User: A minibinder has to grip a surface of helices, strand and loops, where greasy side chains sit among charged ones. Which chemistry suits such a site on this HORMA domain-containing protein from Xylariales?

Target: MEFTAEIRLVRLKEGHSIVEAAFSEAFRESLAVTALCAGYDGGHHAVFQCTDEPDLLAIVGYHNHEYPDADKLSSRIFELLTNVELLNVKLEAVQLALDSENIAILFSESQPADADSLPGKGDWSVSVPEGVNDHASEQTKRTWVHIVTSEDADRLSQIGSIKRFSKVMESRIVSQDAE

Starting 68-residue binder: GRIRVDIRFFPYQEPVRVIVEVKGDKLIITFIDPDGNESEMEINFDPDDEENAPLLEYLRRAIDRFRR

Predicted complex (target, then binder):
Amino acid sequence: MEFTAEIRLVRLKEGHSIVEAAFSEAFRESLAVTALCAGYDGGHHAVFQCTDEPDLLAIVGYHNHEYPDADKLSSRIFELLTNVELLNVKLEAVQLALDSENIAILFSESQPADADSLPGKGDWSVSVPEGVNDHASEQTKRTWVHIVTSEDADRLSQIGSIKRFSKVMESRIVSQDAE
Amino acid sequence: GRIRVDIRFFPYQEPVRVIVEVKGDKLIITFIDPDGNESEMEINFDPDDEENAPLLEYLRRAIDRFRR
């Protein structure tokens, strides 16, 4: 079974917020379906909001490439959001984010000099253009993505510009009825 | 079969429960808030659209995968 761990960066369109009914309605549908399509870790997904840029959201979770694109199942969220970037990232970094309520993320074009000595989890990630089925495309770019819990954010901010996020929503498959 | 997905909206402690089931050409999604109020939505797949049969089969297999 083949999957990737992902961070999707999106922005709320003008006039929308995470506290409005339209947001919760659109995301309940989307996250429930996305959990089915994940194929890993009980379909655990989360939505994080950037502290200093409240319109910036990070949708964190997993995608199983053996199955159709789940975005066709839930189109309502695209009325509320503008896509910024989709990143395929290391599993351990996504796991750290999903296990945490507050995180900081460094996005960098270069690897930090002492990456292995930094707290948290970091590695190269690949930006995936929307609608592209060939992951070996020359048009993909690499970004170093490093995630820490909020307690370690100051260590990471000394390396580069970070963004701080708070979890606002999460979903997980918790049971299955046979019939 | 069918599955339960819990969706937690922070800072609230209790999740919204979401039941997902495939019935024929429909995906049935039932939302149950912490107070027990229910609402339901259906996603209907046009049977004349050739892309829908593989999608429905994928969803049935995804639901069955979590049986184990």

Expert: Each trial makes swaps in the binder and is compared with the template, the best design so far. All structures and binding changes come from computer prediction, not measurement.

User: Binder R8 shares a backbone hydrogen bond with target E170, and I43 grazes target E29 and L73. Does R8H+I43E improve recognition?

Expert: No, predicted recognition worsens sharply, and no reliable pose emerges. A carboxylate between an acid and a leucine may be unwelcome, though H8 could also be responsible.

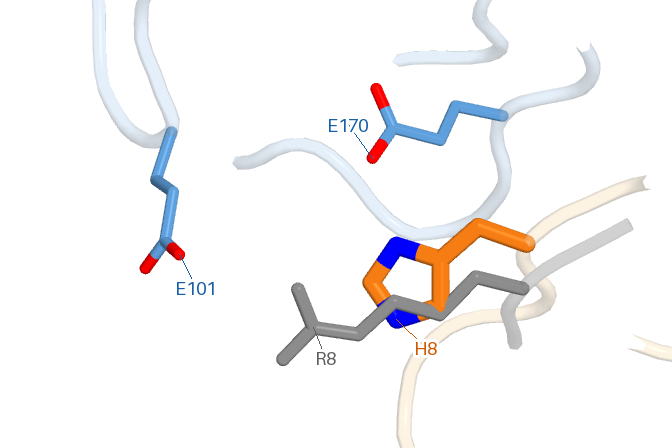
R8H near target E101 and E170, with the old side chain gray, the new one orange and target residues blue. Dashes in these pictures mark polar contacts in a single prediction; the description keeps to bonds found in a majority of the models.

User: Binder F10 lies against target E101 and K167 through E170, while V16 has no lasting contact. Does F10I+V16P leave the target bound more firmly?

Expert: No, less firmly in the prediction, with the pose uncertain. Isoleucine may cover too little surface, or proline may disturb the binder's second strand.

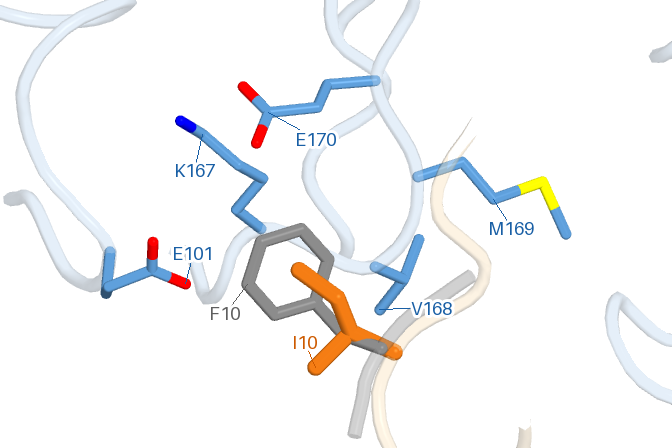
F10I beside target E101 and K167 through E170.

User: Binder I3 touches target L36, D6 pairs backbones with target R172 and touches V174, and E51 forms a salt bridge with target K72. Does I3H+D6V+E51Y help or hurt?

Expert: It is predicted to hurt badly. With three swaps and no dependable pose, the cause stays open.

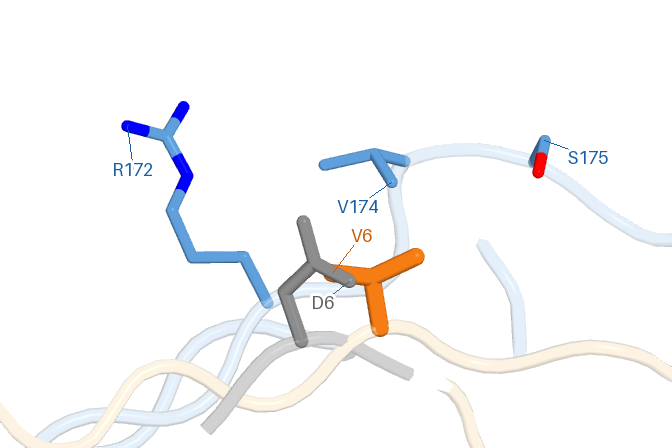
D6V beside target R172, V174 and S175.

User: Binder V5 only brushes target A32 and S171 through I173. Does V5I damage the interface?

Expert: No, binding is predicted to benefit, and this becomes the template. I5 nestles against target A32, L36 and I173, so its extra carbon probably fills a hydrophobic gap between helix and strand. Binder F31 also gains target E29 and A32, and S39 hydrogen-bonds to target R28.

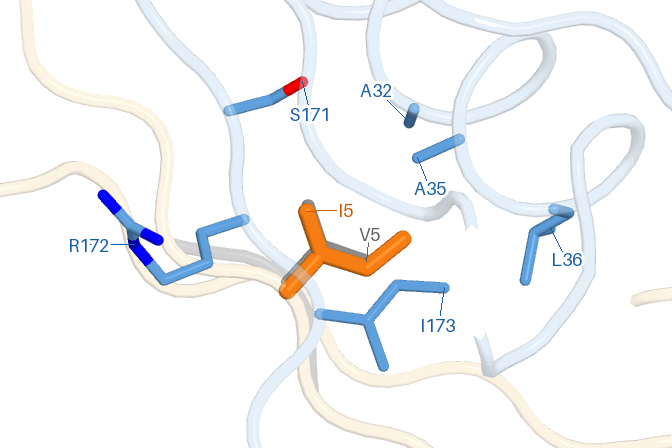
V5I among target A32, L36 and I173.

User: What does E51D do to binding, given E51's salt bridge with target K72?

Expert: Predicted binding is essentially unchanged, so the template stays. The shorter D51 loses the bridge and just skims target P68, suggesting that this charge pair contributes little.

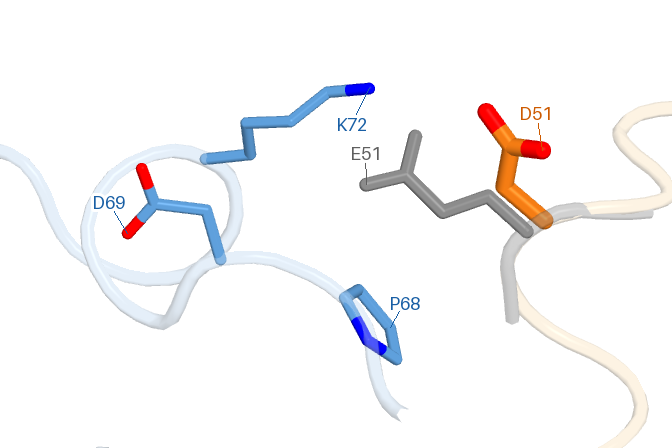
E51D near target P68, D69 and K72.

User: Binder V20 rests on target L36, and L55 on target P68 and L73. Would V20I+L55I disrupt binding?

Expert: No, modelled binding looks undisturbed, and the template stands. I20 adds target A32, but I55 gives up L73 and binder I5 loses L36. The gains and losses may cancel.

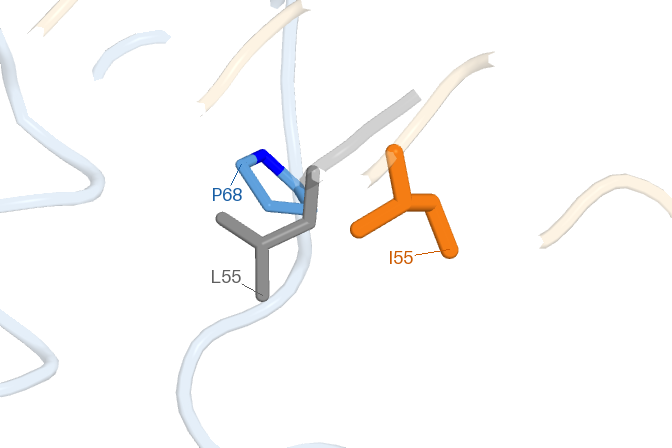
L55I beside target P68.

User: Binder F10 covers target E101 and K167 through E170, and L27 scarcely reaches target L36. Does F10W+L27A improve recognition?

Expert: No, predicted recognition is about the same, so neither swap is kept. W10 retains every contact, including the backbone bond to target V168, while A27 makes none consistently. Position 10 apparently has room for a larger ring.

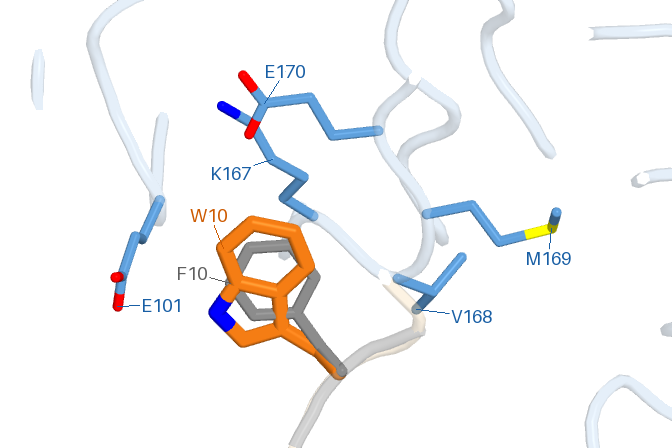
F10W against target E101 and K167 through E170.

User: Binder I5 contacts target A32, L36 and I173, and I7 contacts target R28, L31 and S171. Is the target held more firmly with I5L+I7R?

Expert: No, far less firmly by prediction, and the pose is unresolved. R7 would bring positive charge to a greasy spot beside target R28, a plausible conflict, but L5 may contribute.

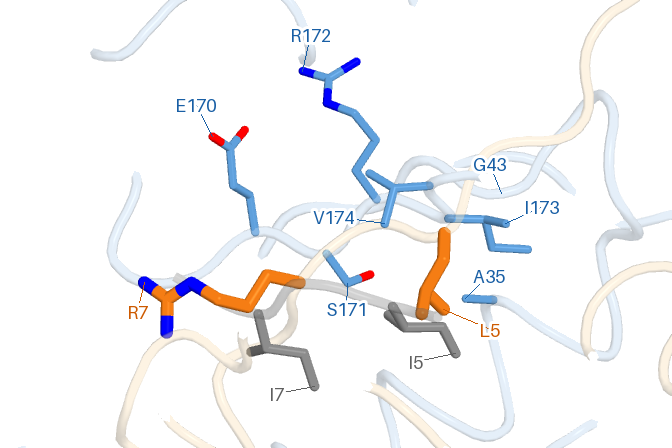
I5L+I7R near target A35 and E170 through V174.

User: Binder F31 sits on target R28, E29 and A32. Does F31W help or hurt?

Expert: It hurts predicted binding. W31 keeps R28 and E29 but loses A32, and binder I5, F9 and F10 each shed a contact. The bulkier ring may nudge the first strand out of place, which a new salt bridge from binder D49 to target K72 does not offset.

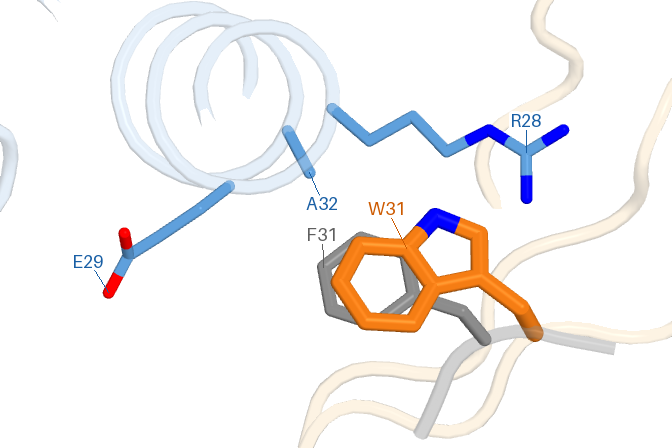
F31W beside target R28, E29 and A32.

User: With binder F31 on that same patch and L55 on target P68 and L73, does F31N+L55F damage the interface?

Expert: Yes, binding is expected to suffer. N31 retains only target R28, F55 trades P68 for Y67, and binder I5, I7 and V20 lose contacts with target leucines. Asparagine may be too small and polar here, although its effect is not isolated.

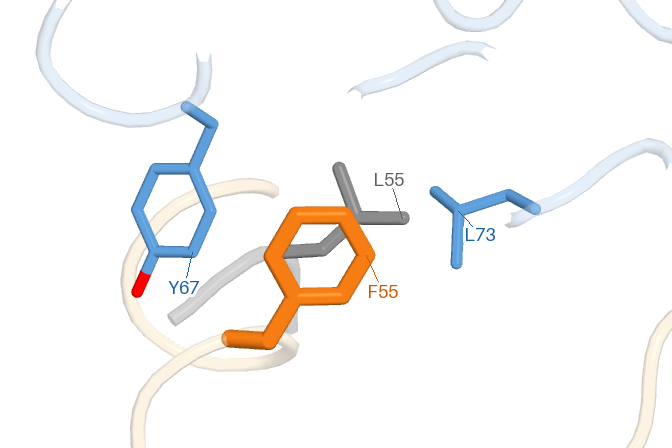
L55F beside target Y67 and L73.

User: Binder E51 bridges to target K72, while A62 and R68 have no steady partners in the template. What follows from E51D+A62L+R68N?

Expert: Predicted binding becomes stronger, and all three enter the template. D51 merely brushes target E66 and P68, and L62 and N68 make no consistent contact, so the contacts don't explain the gain. E51D alone is neutral, which points toward the other two or the combination.

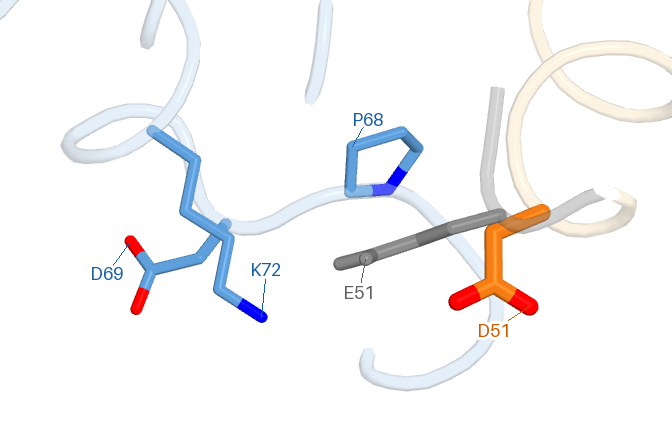
E51D near target P68, D69 and K72.

User: Binder R4 touches target V174 and hydrogen-bonds to its backbone. Would R4I disrupt binding?

Expert: Yes, modelled binding weakens. I4 keeps those contacts and adds a backbone bond to target S175, while binder F31 loses target A32 and Y58 loses G39. The cause is unclear, though arginine may suit the nearby acidic target D177.

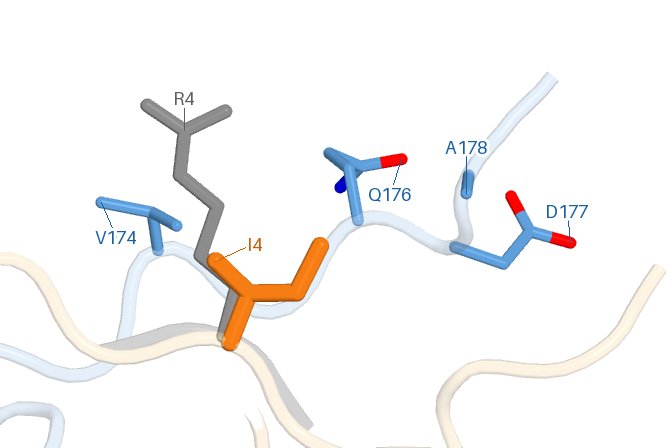
R4I near target V174, Q176 and D177.

User: Binder R8 pairs with target E170, F31 touches target R28, E29 and A32, and R61 has no regular partner. Does R8L+F31M+R61G improve recognition?

Expert: No, predicted recognition falls steeply and the pose shifts. M31 loses A32, and G61 stays out of contact. L8 bonds to target R172 and binder R4 to D177, so the strand pairing has slipped along the target. Perhaps arginine at 8 helps fix the alignment by favoring acidic E170.

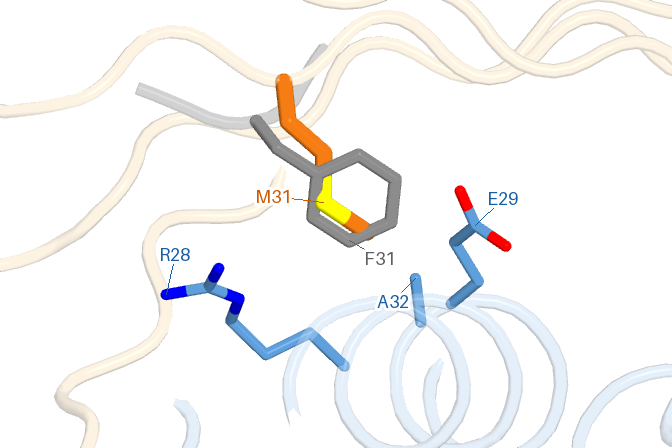
F31M beside target R28, E29 and A32.

User: Binder D6 meets target R172 and V174, F9 meets target S24 and M169, and V20 meets target L36. Does D6H+F9W+V20Q give a firmer hold?

Expert: No, the predicted hold is much weaker, with no trustworthy pose. Losing an acid near R172, crowding position 9 or putting an amide against L36 could each be responsible.

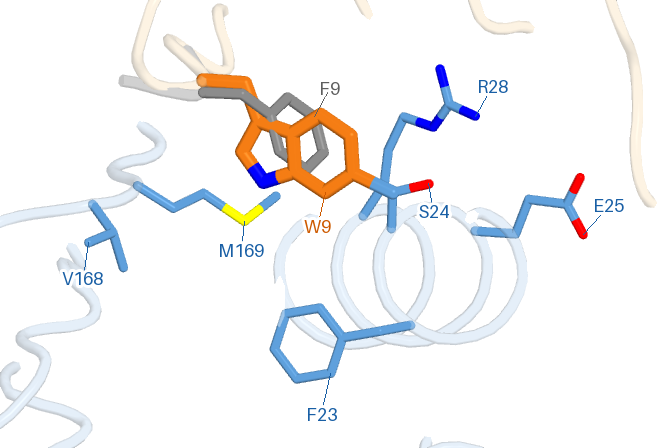
F9W near target S24, R28 and M169.

User: Binder Y12 lacks a stable contact, and P54 leans on target Y67. Does Y12T+P54K help or hurt?

Expert: It helps in the prediction, and both join the template. T12 remains uninvolved, K54 still touches Y67, and binder D51 now settles against target Y67 and P68. Removing proline may let the binder's helix sit better, but T12 could share the credit.

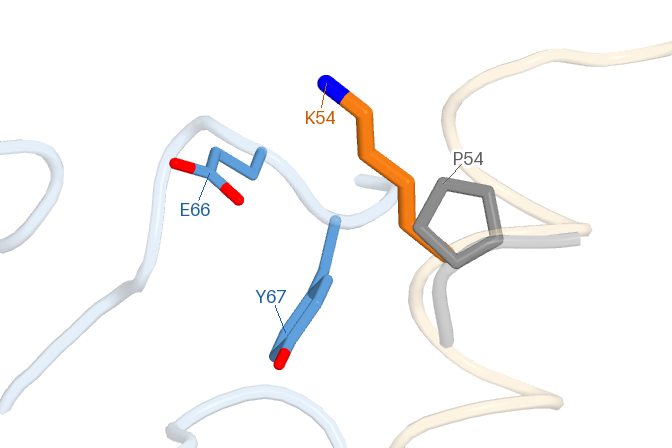
P54K beside target E66 and Y67.

User: Binder F9 lies on target S24 and M169. Does F9D damage the interface?

Expert: Yes, computed binding suffers. D9 exchanges those contacts for a salt bridge with target R28, which loses its hydrogen bond to binder S39. The charge pair seems a poor substitute for the ring's packing.

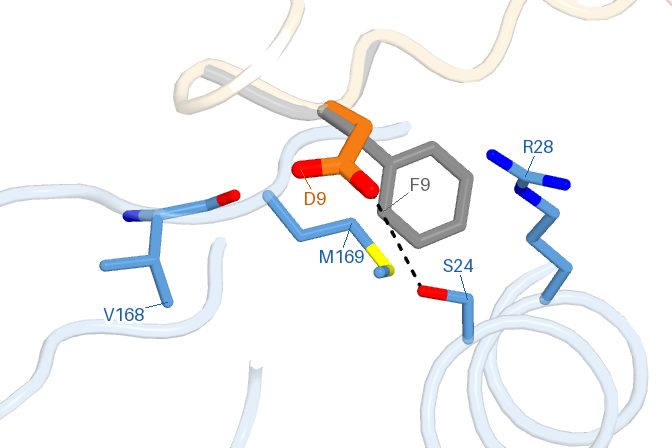
F9D near target S24, R28 and M169.

User: Binder I5 touches target A32, L36 and I173, R8 pairs with target E170, and D51 touches target E66 through P68. What is the consequence of I5L+R8I+D51N?

Expert: Predicted binding becomes much weaker, and the pose moves. L5 touches target L36 and Q176, N51 contacts target P68, D69 and K72, and I8 bonds to target R172. This slippage resembles that with R8L, implicating the loss of R8, though no trial tests it alone.

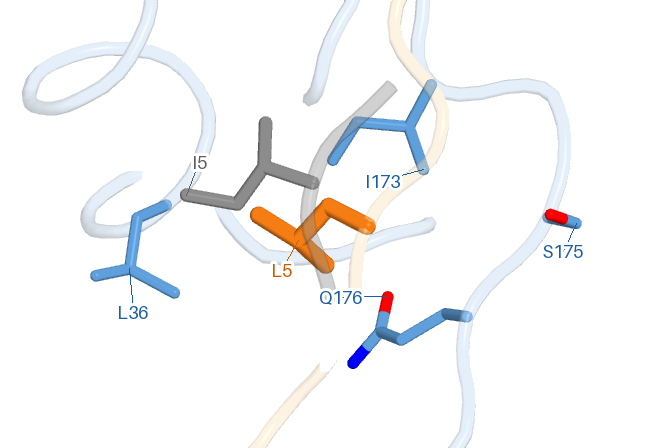
I5L near target L36, I173 and Q176.

User: Which design is best overall?

Expert: The one carrying V5I+Y12T+E51D+P54K+A62L+R68N, predicted to bind far better than the start, with a confidently modelled interface.

Its sequence: GRIRIDIRFFPTQEPVRVIVEVKGDKLIITFIDPDGNESEMEINFDPDDEDNAKLLEYLRRLIDRFRN

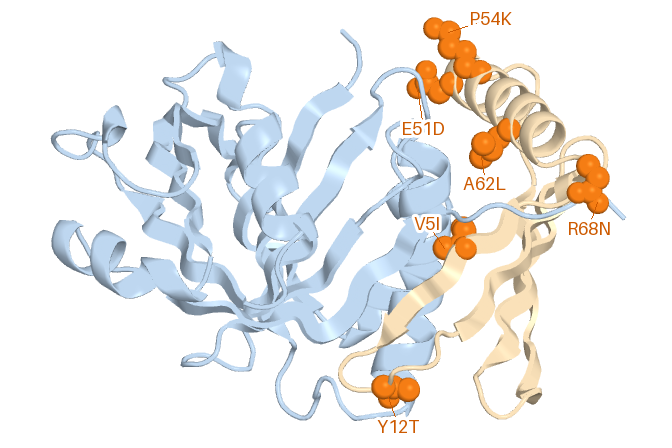
The final complex, with the target pale blue, the binder pale orange and changed side chains as orange spheres.

User: What does this target want from a binder?

Expert: The predictions favor an edge strand whose positions 4, 6, 8 and 10 pair backbones with target V174, R172, E170 and V168. Arginine is preferred over isoleucine at 4, and probably matters at 8. Hydrophobic side chains carry the packing: isoleucines at 3, 5 and 7 against the target helix around L31, A32 and L36, phenylalanine at 9 on target M169, and phenylalanine or tryptophan at 10. Position 31 favors phenylalanine over tryptophan. The binder's helix covers target Y67 and P68, with K54, L55 and Y58 in the best design, and a salt bridge to target K72 appears dispensable.

The predictions discourage trading the ring at 9 for an acid. More tentatively, since these swaps come in groups, they argue against polar residues at 3, 7, 20, 31 and 43, leucine at 5, and aliphatic residues at 8.